# Mutating a minibinder against a Corynebacterium DUF3052 protein

The target was a DUF3052 domain-containing protein from Corynebacterium.

Target sequence: MSATGVDAYASRLGVRPGDVVQEIGWDEDADSALSEAVEDAIGAELLDEDADEPSDTILLWFREGDGDLVDDLVDVSRGLTAGGRIWLLTPGAGSPGVVPPSEIAESAQLAGLTQTKADRFGAWQGSCLTPRSR

Starting binder: QSAAEEKKRRRALRSTLYQFLREAERRGRPLTPEEIRELLEKKRRRGASPEVLAEAARAIAEYMRRRQ

Every structure and binding outcome here came from prediction, and none from experiment.

## 1. K7N

The starting binder served as the first reference, the best design so far. Its Lys7, in the first helix, formed a salt bridge with the target's Glu39. With K7N, computed binding went down.

Asn7 found no lasting partner, probably because a short, neutral amide could not replace a long, charged side chain. The binder's Lys42 also lost its salt bridge to the target's Asp66.

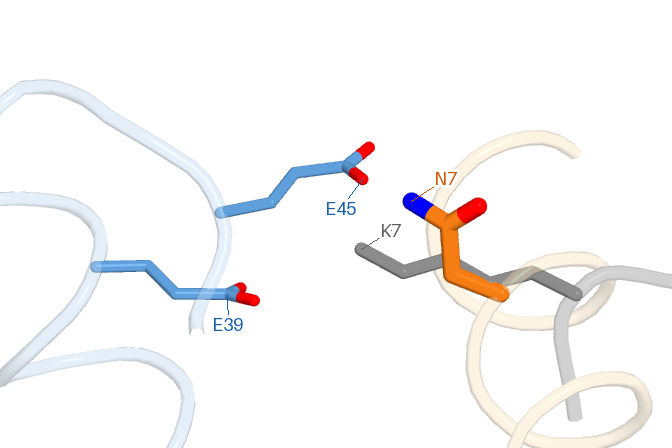
K7N beside the target's Glu39 and Glu45, with the old side chain gray, the new one orange and target residues blue. In every panel, a dashed line is a polar contact in that particular model; some don't hold up in repeat predictions, and the text doesn't count them.

## 2. S15D and R26F

Both mutations lay in the first helix. Ser15 rested against the target's Trp26 and hydrogen-bonded to its backbone, while Arg26 paired with the target's Asp72. The combination was predicted to be highly deleterious.

No reliable complex emerged. Adding a negative charge and removing a positive one plausibly suited this acidic surface poorly, though the two effects could not be separated.

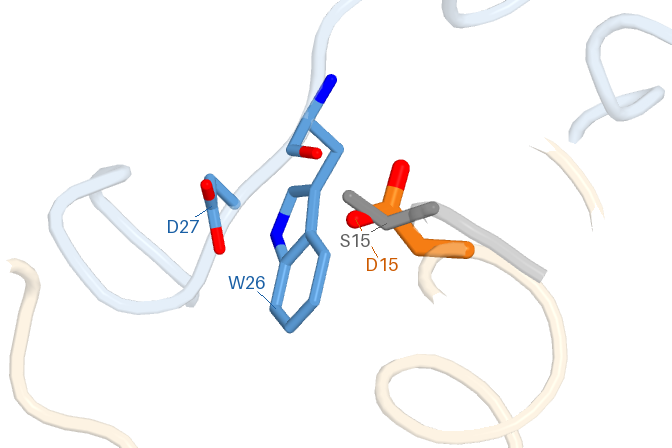
S15D with the target's Trp26 and Asp27.

## 3. R46S

Arg46, in the binder's second helix, lay against the target's Asp27, Asp29 and similarly charged Arg63. It made salt bridges to Asp27 and Asp66 and a backbone-to-backbone hydrogen bond with Asp29. Computed binding fell sharply with R46S.

The variant could not be placed with confidence. Serine presumably lacked the reach and charge to link these target loops.

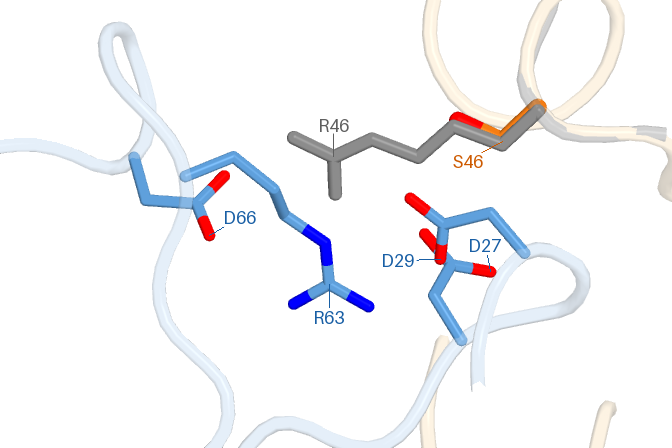
R46S, laid onto the reference's pose, with the target's Asp27, Asp29, Arg63 and Asp66.

## 4. R22V and R26K

Arg22, in the first helix, formed salt bridges with the target's Asp72 and Asp75 and hydrogen-bonded to the backbone of Asp71. The binder's Arg26 shared Asp72. The double variant was predicted to bind more weakly.

Val22 held no persistent contact, and Lys26 only grazed the target's Asp66. Leaving the acidic target helix without these partners was a likely cost, but neither mutation could be blamed alone.

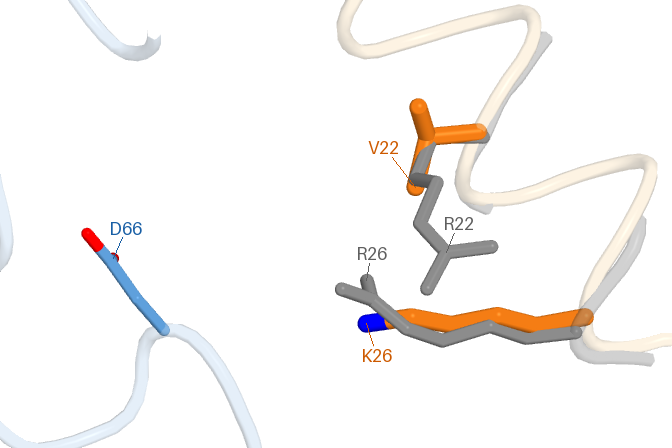
R22V and R26K near the target's Asp66, with the old binder laid onto the new pose.

## 5. E23K

The binder's Glu23, in the first helix, just brushed the target's Asp66. Reversing its charge was computed to be unfavorable.

Lys23 gained no stable partner, and the contacts did not explain the decline. Extra positive charge was evidently not enough, even against an acidic target.

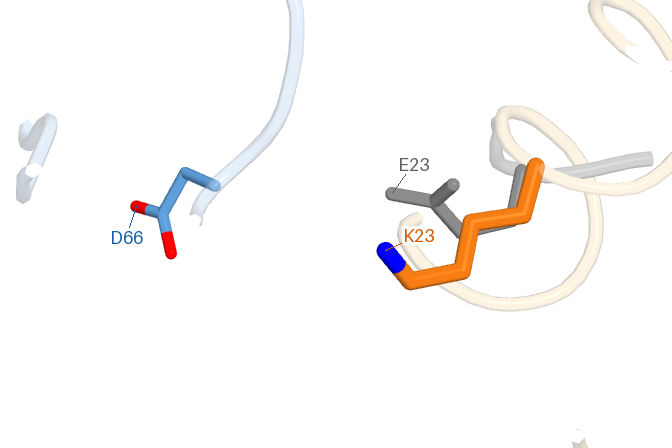
E23K near the target's Asp66.

## 6. R46N

This mutation again replaced the arginine that bridged the target's Asp27 and Asp66. It was predicted to be damaging.

Asn46 hydrogen-bonded to Asp27 and kept the packing and backbone bond with the target's Asp29, but the salt bridges were gone. These remaining contacts may explain why it cost less than serine.

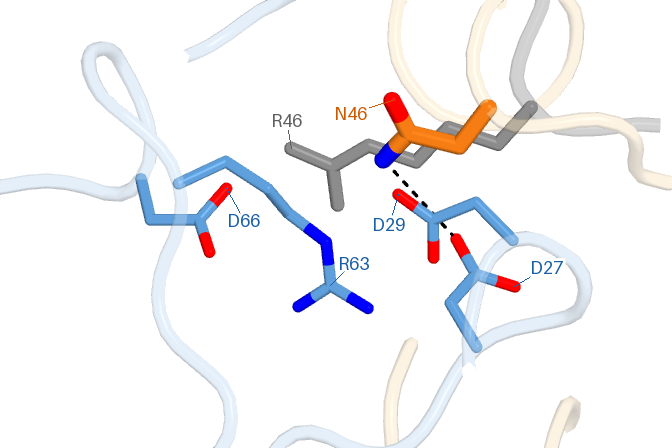
R46N among the target's Asp27, Asp29, Arg63 and Asp66.

## 7. Q19M and A48K

Gln19, in the first helix, hydrogen-bonded to the target's Asp27. Ala48, in the loop after the second helix, sat against the target's Glu28. Together the mutations drove computed binding far down.

No trustworthy binding mode was found. Methionine may have suited the polar surroundings poorly, or lysine may have crowded the loop.

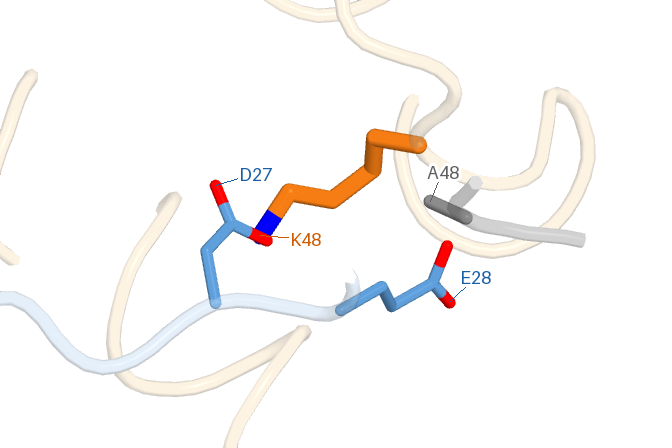
A48K beside the target's Asp27 and Glu28.

## 8. R11N and R46N

Arg11, in the first helix, paired with the target's Glu23, leaned on Trp26 and hydrogen-bonded to Ser35. Arg46 bridged the target's Asp27 and Asp66. With asparagine at both positions, the variant was predicted to bind far more weakly.

Its placement was uncertain. Because R46N alone had been milder, losing the long, positive side chain at position 11 probably added to the damage.

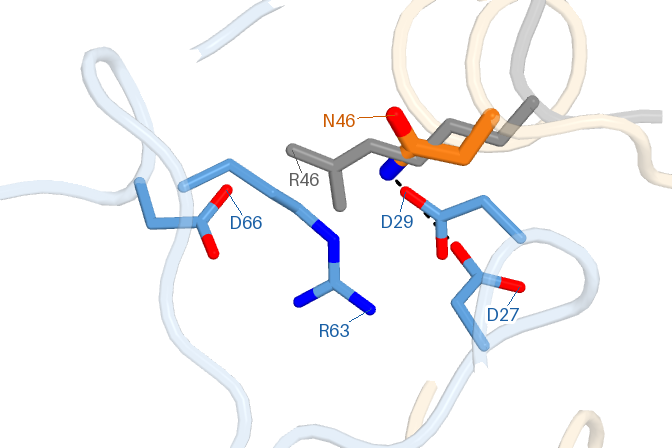
R46N with the target's Asp27, Asp29, Arg63 and Asp66.

## 9. R11K and Y18W

Arg11 engaged the target's Glu23, Trp26 and Ser35, while Tyr18, further along the same helix, lay against the target's Ile24 and Glu49. This pair was predicted to be beneficial, and the variant became the reference.

Lys11 kept the salt bridge to Glu23 and the contact with Trp26, though not the bond to Ser35. Trp18 retained tyrosine's partners and also reached the target's Gly25. The larger ring may have covered this patch better, but neither mutation was tested alone.

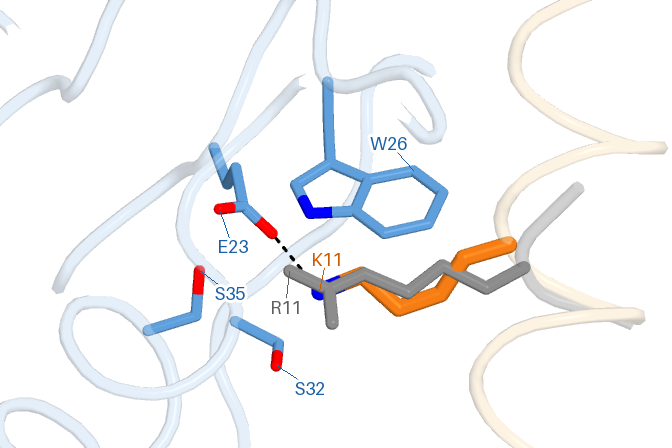
R11K with the target's Glu23, Trp26, Ser32 and Ser35.

## 10. R26F and R46G

In the new reference, Arg26 only skimmed the target's Gly67, while Arg46 still bridged Asp27 and Asp66. The two mutations were computed to be strongly unfavorable.

The model gave no dependable complex. Glycine removed the side chain altogether and tends to destabilize helices, so R46G was a reasonable suspect, although R26F could have contributed.

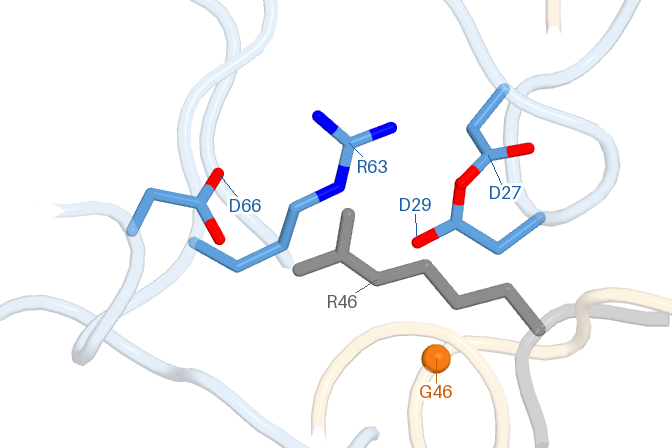
R46G with the target's Asp27, Asp29, Arg63 and Asp66.

## 11. R22L

Arg22 formed salt bridges with the target's Asp72 and Asp75. Leucine in its place lowered computed binding.

Leu22 made no sustained contact, and the binder settled differently on the target. Like valine, leucine offered the carboxylates neither charge nor hydrogen bonds, which probably explained the loss.

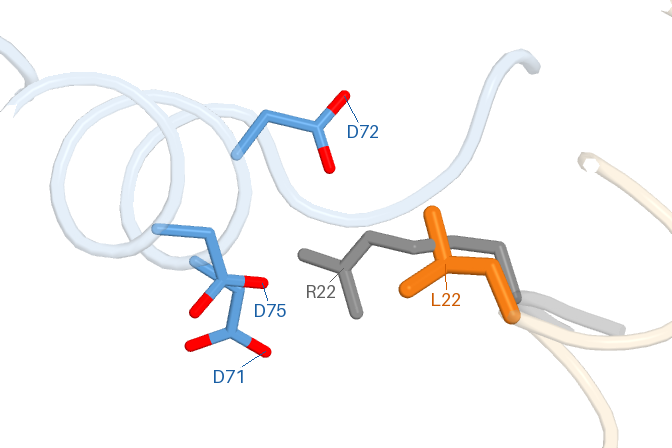
R22L facing the target's Asp71, Asp72 and Asp75.

## 12. R22H

The same arginine, paired with the target's Asp72 and Asp75, was changed to histidine. The mutation was predicted to be neutral and was not carried forward.

His22 hydrogen-bonded to Asp72. A suitable polar contact apparently could stand in for the salt bridges.

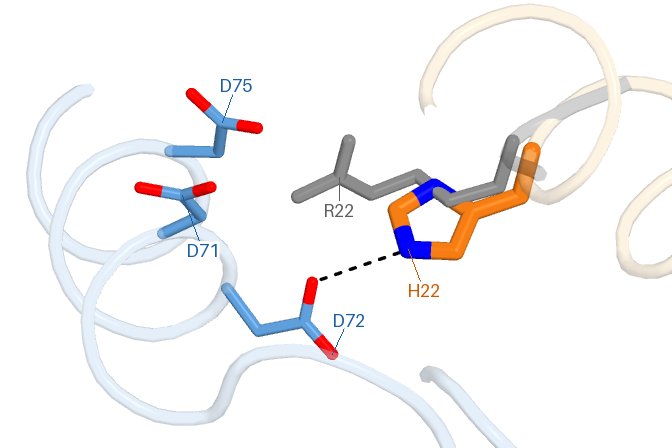
R22H facing the target's Asp71, Asp72 and Asp75.

## 13. K11F

Lys11 paired with the target's Glu23 and lay along Trp26. Phenylalanine here was predicted to be severely damaging.

The binder no longer had a well-defined position. An aromatic ring might seem a natural neighbor for tryptophan, but this site appeared to need a flexible chain ending in a positive charge.

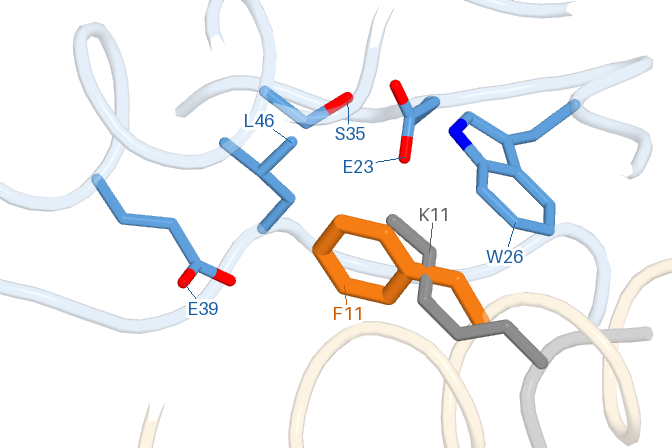
K11F amid the target's Glu23, Trp26, Ser35, Glu39 and Leu46.

## 14. R14Q and R22H

Arg14, in the first helix, lay against the target's Asp48 and formed a salt bridge with it. Arg22 paired with the target's Asp72 and Asp75. Replacing both left computed binding about the same, so the reference stayed.

Gln14 hydrogen-bonded to the target's Asp50, and His22 to Asp72. As R22H alone had been neutral, glutamine also seemed an adequate polar substitute.

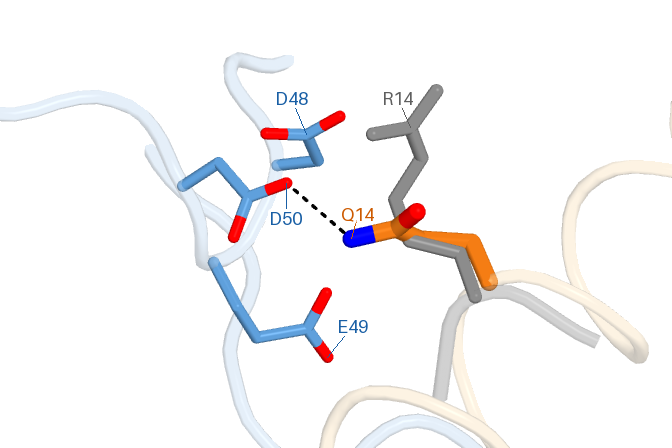
R14Q beside the target's Asp48, Glu49 and Asp50.

## 15. R26Q

Arg26 had only a marginal contact with the target's Gly67. R26Q was predicted to be tolerated, without an advantage, and was not kept.

Gln26 hydrogen-bonded to the target's Asp72 and the backbone of Asp68. These bonds may simply have offset the lost charge.

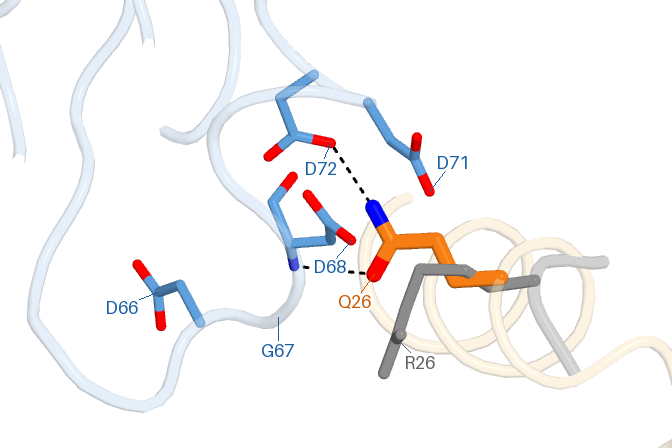
R26Q near the target's Asp66, Gly67, Asp68, Asp71 and Asp72.

## 16. Q19H

By this point Gln19 touched the target's Trp26 and Asp27 only lightly. With histidine, the variant was predicted to bind much more tightly, and it became the reference.

His19 settled against the target's Asp66. The binder's Lys11 gained a hydrogen bond to Ser35, Ser15 met Gly25, and Arg22 bonded to the backbone of Asp71. Meanwhile, Arg46 gave up its contacts with the target's Asp27 and its backbone bond to Asp29. The gain may therefore have come from better seating of the whole first helix.

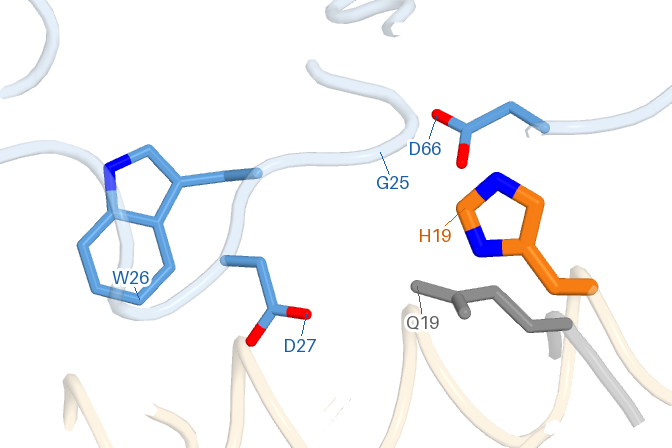
Q19H with the target's Gly25, Trp26, Asp27 and Asp66.

## 17. R14M and R22Y

Arg14 now lay against the target's Asp48 and Glu49, with salt bridges to Asp48 and Asp50. Arg22 engaged the target's Asp71, Asp72 and Asp75. Computed binding dropped steeply when both were mutated.

Met14 lost hold of the target, while Tyr22 contacted only Asp72, through packing and a hydrogen bond. The binder's Lys11 also lost its bond to the target's Ser35. Unlike glutamine in variant 14, methionine offered the acidic loop no hydrogen bond donor, though tyrosine's bulk may also have mattered.

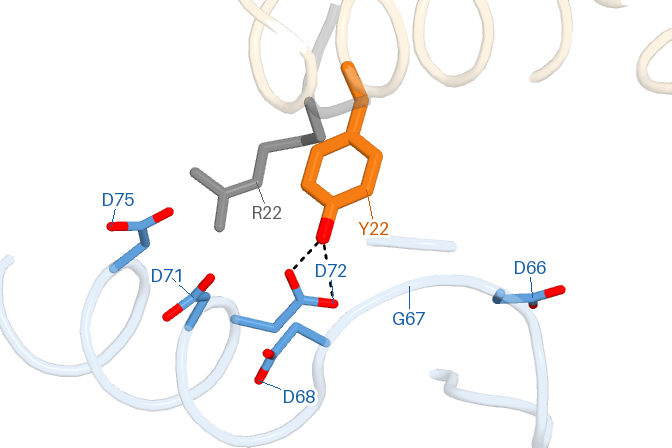
R22Y with the target's Asp66, Gly67, Asp68, Asp71, Asp72 and Asp75.

## 18. R26N

In this reference, Arg26 rested on the target's Asp68. R26N was predicted to be deleterious.

Asn26 only brushed the target's Asp66 and Gly67. The binder moved, and its Arg14 lost the salt bridge to the target's Asp50. Asparagine may have been too short to bond as glutamine had, although the two were tested on different references.

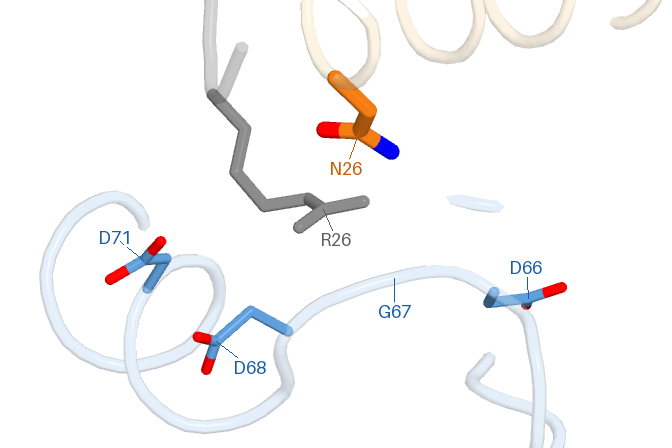
R26N near the target's Asp66, Gly67, Asp68 and Asp71.

## 19. A48M

Ala48, in the binder's loop, made slight contact with the target's Glu28. A48M was computed to be unfavorable.

Met48 formed a backbone hydrogen bond to Glu28, but the binder's Ser49 lost a hydrogen bond to that residue. Arg46 regained its contacts with the target's Asp27 and Asp29 and lost its bond to the backbone of Glu64. The larger side chain may have pushed this region into a less suitable arrangement.

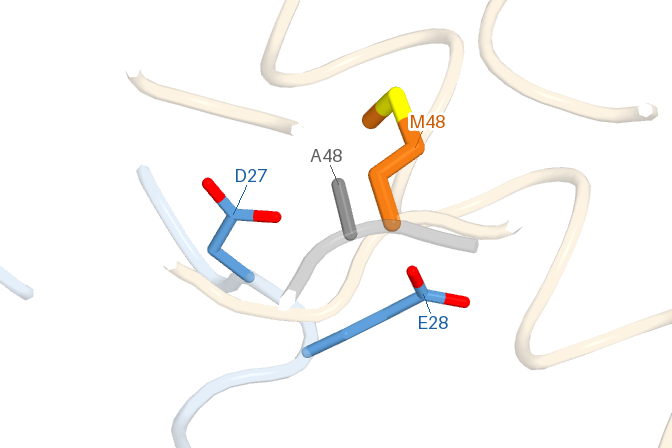
A48M beside the target's Asp27 and Glu28.

## The final design

Variant 16 was the best overall. It carried R11K, Y18W and Q19H, had a confidently modelled interface, and was predicted to bind far more tightly than the starting design.

Final binder: QSAAEEKKRRKALRSTLWHFLREAERRGRPLTPEEIRELLEKKRRRGASPEVLAEAARAIAEYMRRRQ

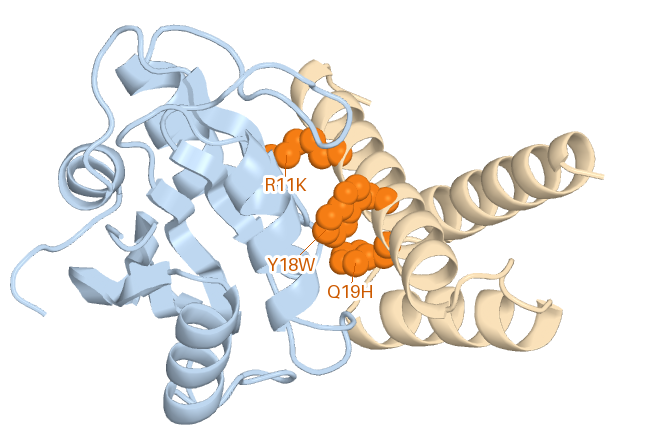
The final complex, with the target pale blue, the binder pale orange and the side chains that differ from the start as orange spheres.

## What the target wants from a binder

The predictions favored long, positive side chains aimed at particular acidic groups. These were the binder's Lys7 at the target's Glu39, lysine or arginine at position 11 against the target's Glu23 and Trp26, and Arg46 reaching the target's Asp66.

In the middle of the first helix, they favored His19 against the target's Asp66, the clearest single gain. Trp18, over the target's Ile24 and Glu49, was favored as part of a pair with Lys11. Ser15 lay close to the target's Gly25 and Trp26 and was never mutated alone.

Binder positions 14, 22 and 26 faced the target's acidic patches around Asp48, Asp72 and Asp68, respectively. Arginine suited each, and Gln14, His22 and Gln26 were predicted to be tolerated before His19 was introduced.

The predictions argued against phenylalanine at binder position 11, aliphatic residues at 22, shorter neutral residues at 7 and 46, and asparagine at 26. They also disfavored variants with a large side chain at 48, and lysine at 23, where the added charge found no partner.